Biochemist: The target is a response regulator receiver domain-containing protein from Ekhidna. Its site combines a helical surface, neighbouring loops and a little strand, and our starting design is a 68-residue minibinder.

Target: MGNPNKILLVDDDPIFLTLAELAIKKENETIEIYKAMNGEEAISFLKSQSVDVIFLDLNMPVMNGWEFLEALPEVENKGDHIYILTSSIDPSDQRKADENPLVTSMLEKPLDKAKITATLSS

Starting binder: MTLEERELIEKIEDRKEMLRNLIFMKDEARKNLGSKKDIHYFKTLKITIKEYKNMIRELKRRLREARQ

Computed backbone of the complex, before any changes:
């Protein structure tokens, strides 16, 4: 797989989604960014559309990030990498992420140039 | 403590943590304002910080009302 060109942002905070999109596009304008406000929207999107990278918030209404990860194996288009984004990394969440084979790693919000470079353009 | 109170407290803490990170990012972005994209990003960070401060104020108001 070449460099990622399609990203799904899953987060219930529309202000975060706007900033994350701007930060990613600042580093690579050609990346297509899709947005979901909860796990259910993300699952529904993935049933018909593939992405290369998913940035996943844990604390969302309707279907939280962990519930999304439990539902994801039913979907063929899981993406190549899933990164959990959280406002602070807590040891129990880190352990759960380490134990989940679908999760590439956890990152602390917000998404900045260093994190984008490490996840997308290396 | 009610479920509503706990949810509001968690949201406030999440937003405060994000605000701290945003302020750090704004200060770093200020050091390198070479391109139109860099300037736009810096300005967006300042606006976002103001929006997060407003959100935290509103969440704290809702928490006070939930506690009555």
């Amino acid at each position: 797989m070449g460099n990622p060109n399609k990203i799904l942002l899953v987060d219930d905070d529309p202000i975060f989604l706007t900033l994350a999109e701007l930060a990613i596009k600042k580093e690579n304008e050609t990346i297509e960014i899709y947005k979901a406000m909860n796990g259910e929207e993300a699952i529904s999107f993935l049933k018909s559309q593939s992405v290369d990278v998913i940035f996943l918030d844990l604390n969302m209404p309707v279907m939280n990030g962990w519930e999304f990860l439990e539902a994801l194996p039913e979907v063929e288009n899981k993406g190549d990498h899933i990164y959990i984004l959280t406002s602070s990394i807590d040891p129990s969440d880190q352990r759960k992420a380490d134990e989940n084979p679908l999760v590439t790693s956890m990152l602390e919000k917000p998404l900045d140039k260093a994190k984008i470079t490490a996840t997308l353009s290396s | 403590m009610t479920l509503e109170e706990r949810e509001l407290i968690e949201k406030i803490e999440d937003r405060k943590e994000m605000l701290r990170n945003l302020i750090f990012m704004k200060d770093e972005a200020r050091k390198n304002l070479g391109s139109k994209k860099d300037i736009h990003y810096f300005k967006t960070l300042k606006i976002t910080i103001k929006e997060y401060k407003n959100m935290i104020r509103e969440l704290k108001r809702r928490l006070r009302e939930a506690r009555q």

How do they meet?

Structural biologist: The binder's first helix lies against target Ser87, Lys109 and Pro110, while its second covers target Ile15, Leu19 and Leu22. Every structure and change in binding we discuss is computed, with none measured. Each variant is compared with the parent, the best design so far.

Biochemist: What do E17H and L22V do in the first helix?

Structural biologist: They are predicted to strengthen binding greatly, giving a new parent. Binder Glu17 sat near the like-charged target Glu108; histidine removes that likely repulsion and hydrogen-bonds to the target's Ser87 backbone. Val22 rests on target Leu19, which the leucine only grazed. Either mutation could be responsible.

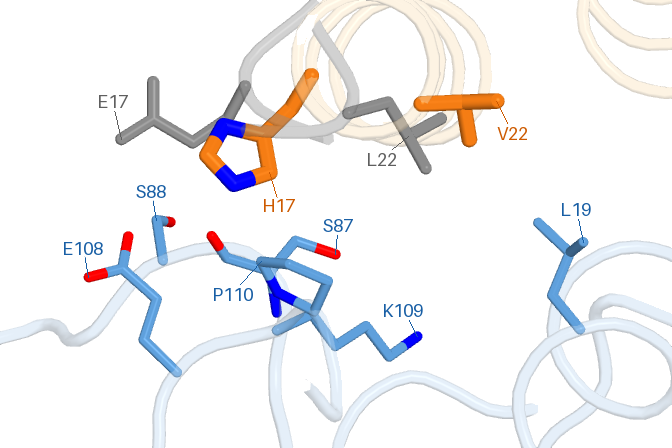
E17H and L22V near target Leu19, Ser87 and Glu108, with old side chains gray, new ones orange and target residues blue. Dashes in these pictures mark polar contacts in a single prediction; the text goes by what most predictions agree on, which may be fewer bonds.

Biochemist: And E10Q in the first helix, with N54A in the second?

Structural biologist: The pair is predicted to be advantageous and is carried forward. Gln10 reaches target Asn59, where glutamate had no steady partner, while position 54 stays out of contact. Binder His17 also gains a hydrogen bond to the target's Lys109 backbone. Shedding a negative charge may suit these acidic loops, and alanine favors helices.

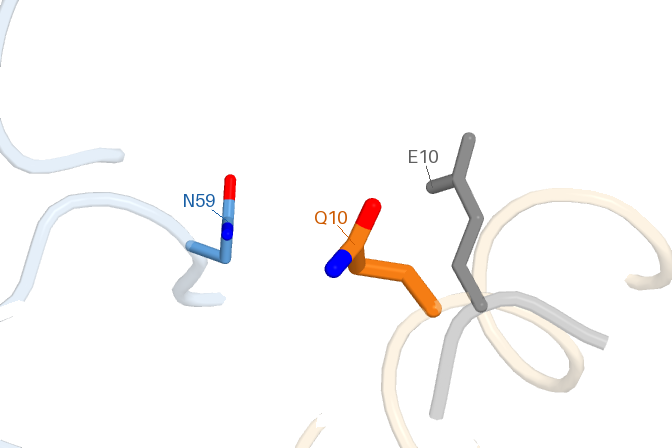
E10Q beside target Asn59.

Biochemist: What about R15H and M18F, both in the first helix?

Structural biologist: They are predicted to weaken binding severely. Arg15 formed salt bridges with target Asp12 and Asp13, which the shorter, mostly neutral histidine loses. Phe18 keeps methionine's contacts with target Lys109 and Pro110 but not Phe16. The binder's hydrogen bonds to target Ser87 also disappear, so the cost may be shared.

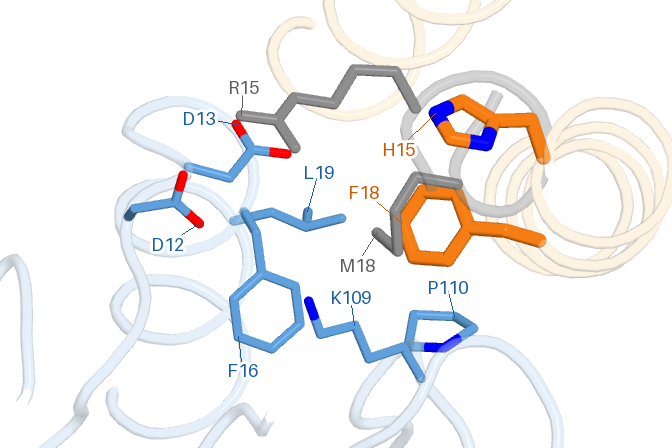
R15H and M18F with target Asp12, Asp13, Phe16 and Lys109.

Biochemist: How do D14Y, H17W and D38W fare?

Structural biologist: This variant is predicted to be very damaging, with no reliable placement on the target. In the parent, Asp14 and His17 hydrogen-bond to target Ser87, and second-helix Asp38 pairs with target Lys26. Bulky aromatics may not fit these polar spots, but we cannot inspect their contacts.

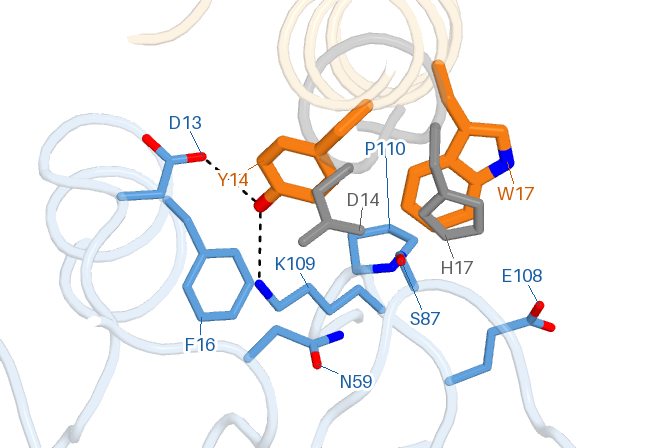
D14Y and H17W near target Ser87, Glu108 and Lys109.

Biochemist: Take N21A in the first helix, with T48G and E51G in the second.

Structural biologist: Binding is predicted to strengthen, and this becomes the parent. Ala21 retains asparagine's contact with target Pro110, but the glycines only brush target Ile15, where threonine and glutamate had packed. Elsewhere, binder Lys11 pairs with target Asp12 and Thr44 meets target Leu19, although Met18 loses target Phe16 and Pro110. Smaller side chains may let the helices settle differently.

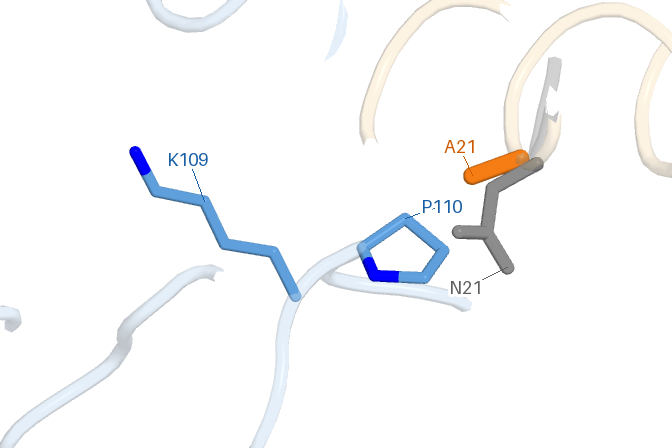
N21A beside target Lys109 and Pro110.

Biochemist: What happens with H40E and K50I in the second helix?

Structural biologist: They are predicted to be tolerated, with no clear gain, so the parent stays. Glu40 largely gives up histidine's packing against target Leu22, suggesting that contact is dispensable. Neither residue at position 50 steadily touches the target.

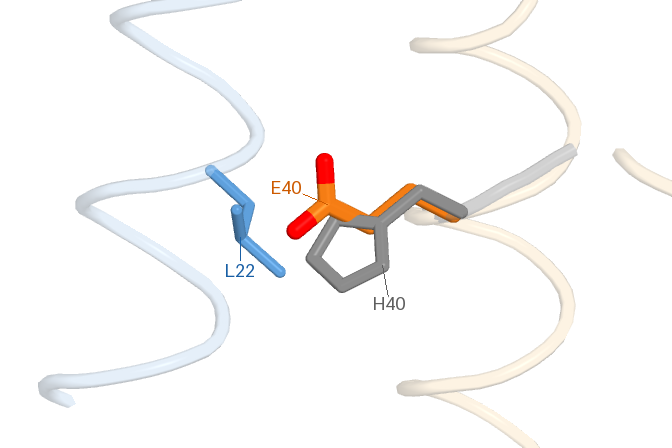
H40E beside target Leu22.

Biochemist: And Q10Y together with R15H?

Structural biologist: That combination is predicted to weaken binding. Tyr10 packs and hydrogen-bonds with target Asn59, which glutamine now only skims. However, His15 again forfeits the salt bridges to target Asp12 and Asp13, and binder Met55 leaves target Pro14 and Ile15. Those losses probably outweigh the new bond.

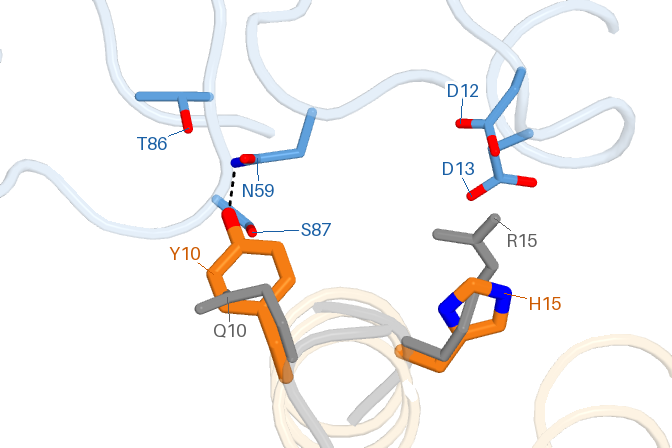
Q10Y and R15H with target Asp12, Asp13 and Asn59.

Biochemist: What comes of A21Y and Y41I?

Structural biologist: They are predicted to be damaging. Tyr21 simply keeps alanine's contact with target Pro110. On the second helix, Tyr41 spanned target Leu22, Ala23 and Lys26, whereas isoleucine hardly reaches Lys26, and binder His40 and Thr44 lose packing too. Being hydrophobic may not suffice without the ring's reach.

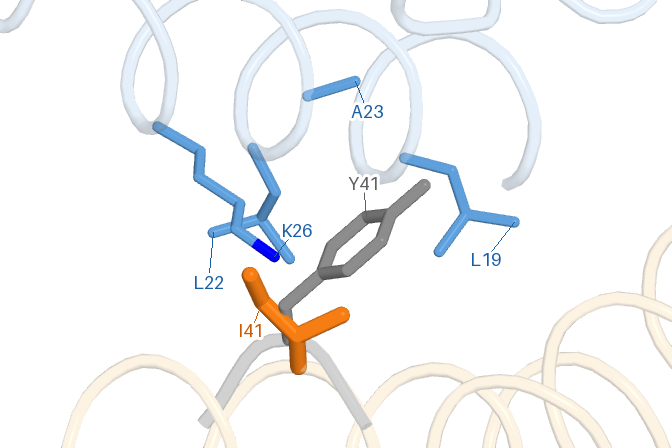
Y41I with target Leu22, Ala23 and Lys26.

Biochemist: How about D14T, H17F and Y52E?

Structural biologist: Binding is predicted to weaken drastically, and no trustworthy pose emerges. Asp14 touched target Ser87, and phenylalanine lacks the polar ring atoms of His17. Second-helix Tyr52 lay on target Ile15 and hydrogen-bonded to target Asp13 and the Phe16 backbone. Glutamate there might repel Asp13, though no mutation is isolated.

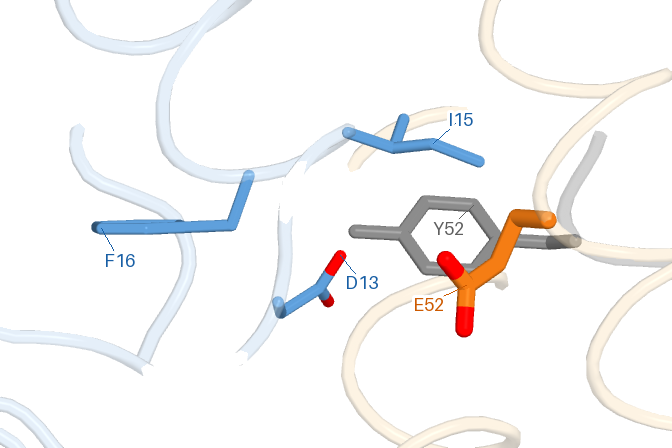
Y52E, overlaid on the parent's pose, near target Asp13, Ile15 and Phe16.

Biochemist: Where do V22I and Y41R leave us?

Structural biologist: With the same parent, as they are predicted to be highly damaging. Ile22 touches target Leu19 just as valine did. Arg41 replaces the ring's packing with a positive charge beside target Lys26, and binder Asp38 loses its salt bridge to that lysine. Repulsion and lost packing are the likely causes.

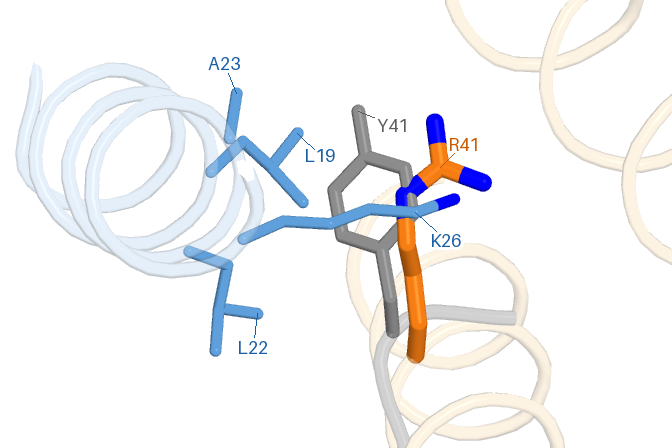
Y41R with target Leu22, Ala23 and Lys26.

Biochemist: What of D14Y with M18E?

Structural biologist: These are predicted to weaken binding sharply. Tyr14 keeps aspartate's contact with target Ser87, adds Asn59 and hydrogen-bonds to target Asp57. Glu18 forms a salt bridge with target Lys109, where methionine packed, but also approaches target Asp11 and Asp13. Binder Lys11 loses its own salt bridge. The acidic loop plausibly disfavors another carboxylate.

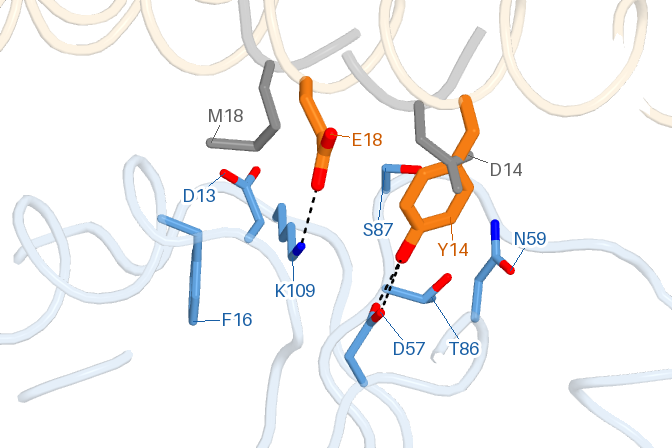
D14Y and M18E among target Asp13, Asp57, Ser87 and Lys109.

Biochemist: And M25I, Y41Q and Y52N?

Structural biologist: Together they are predicted to be severely damaging, leaving the binder's position uncertain. First-helix Met25 rested on target Pro110, and the tyrosines covered target Leu22 and Ile15. Small amides probably cannot replace those broad rings, but the new contacts are unknown.

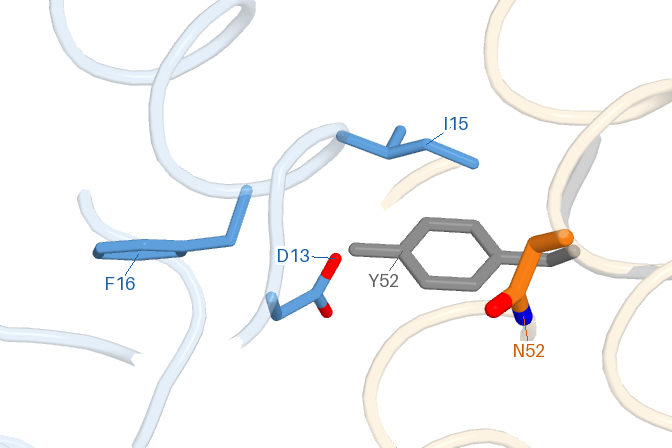
Y52N, overlaid on the parent's pose, near target Asp13, Ile15 and Phe16.

Biochemist: What follows from H17Y, A21V and Y41F?

Structural biologist: They are predicted to be tolerated, without displacing the parent. Tyr17 keeps the hydrogen bond to the target's Lys109 backbone but loses the one to Ser87. Val21 still meets target Pro110. Phe41 preserves the tyrosine's packing on target Leu22, Ala23 and Lys26, suggesting the ring matters more than its hydroxyl.

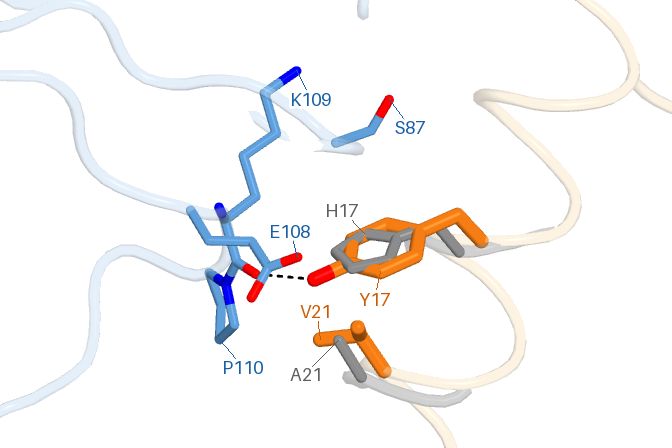
H17Y and A21V near target Ser87, Lys109 and Pro110.

Biochemist: How does R15M with G48N compare?

Structural biologist: It is predicted to weaken binding substantially. Methionine is long but uncharged, so it loses arginine's salt bridges and scarcely touches target Asp13. Asn48 packs against target Ile15 and Leu19 more than glycine did, yet binder Thr44 and Met55 lose contacts. Every Arg15 replacement accompanies a predicted loss, which points to its charge, though it never changes alone.

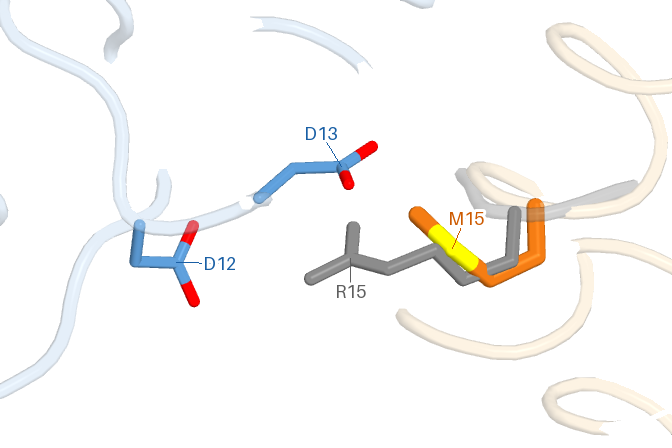
R15M beside target Asp12 and Asp13.

Biochemist: What about K11Y and K37Y, one on each helix?

Structural biologist: The exchange is predicted to be about neutral, so the parent stands. The lysines' salt bridges to target Asp12 and Glu29 go. Instead, Tyr11 meets target Asn59, while Tyr37 lies along target Leu22, Lys25 and Lys26 and hydrogen-bonds to the Leu22 backbone. New packing apparently offsets the lost charge pairs.

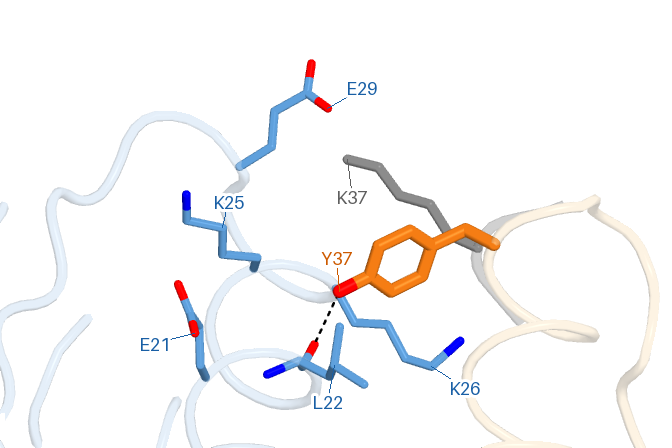
K37Y with target Leu22, Lys25, Lys26 and Glu29.

Biochemist: And D14G with M25I?

Structural biologist: Both together are predicted to be tolerated, and the parent is unchanged. Gly14 nearly abandons aspartate's contact with target Ser87. Ile25 sits on target Pro110 as methionine did, and binder Met18 regains that proline. Neither original side chain seems essential.

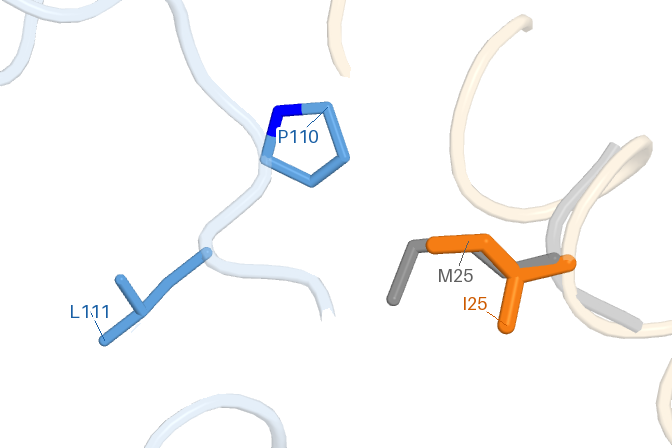
M25I beside target Pro110 and Leu111.

Biochemist: Which design is best overall?

Structural biologist: The one carrying E10Q, E17H, N21A, L22V, T48G, E51G and N54A. Its modelled interface is confident, and it is predicted to bind far more strongly than the start.

Final binder: MTLEERELIQKIEDRKHMLRAVIFMKDEARKNLGSKKDIHYFKTLKIGIKGYKAMIRELKRRLREARQ

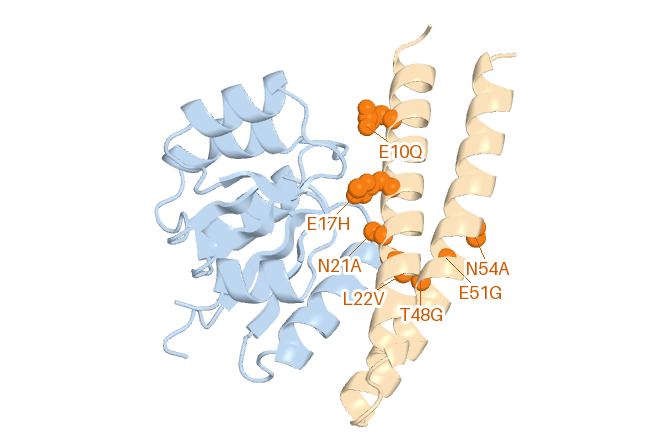
The final complex, with the target pale blue, the binder pale orange and side chains that differ from the start as orange spheres.

Biochemist: So what does this target want from a binder?

Structural biologist: Remembering that the mutations came in groups, the predictions favor arginine at binder position 15, facing target Asp12 and Asp13, and an aromatic ring at 41, across target Leu22, Ala23 and Lys26. They favor keeping Tyr52, which combines packing on target Ile15 with hydrogen bonds. At 17, histidine or tyrosine can bond to the target's Lys109 backbone.

Modest hydrophobic side chains suit binder positions 18, 21, 22 and 25, against target Lys109, Pro110 and Leu19, and glycine is accommodated at 48 and 51. Positions 11, 14, 37, 40 and 50 allow some variation. The predictions argue against acids at 17 or 18, near the target's carboxylates, against a positive charge at 41, and against giving up Arg15 or the rings at 41 and 52.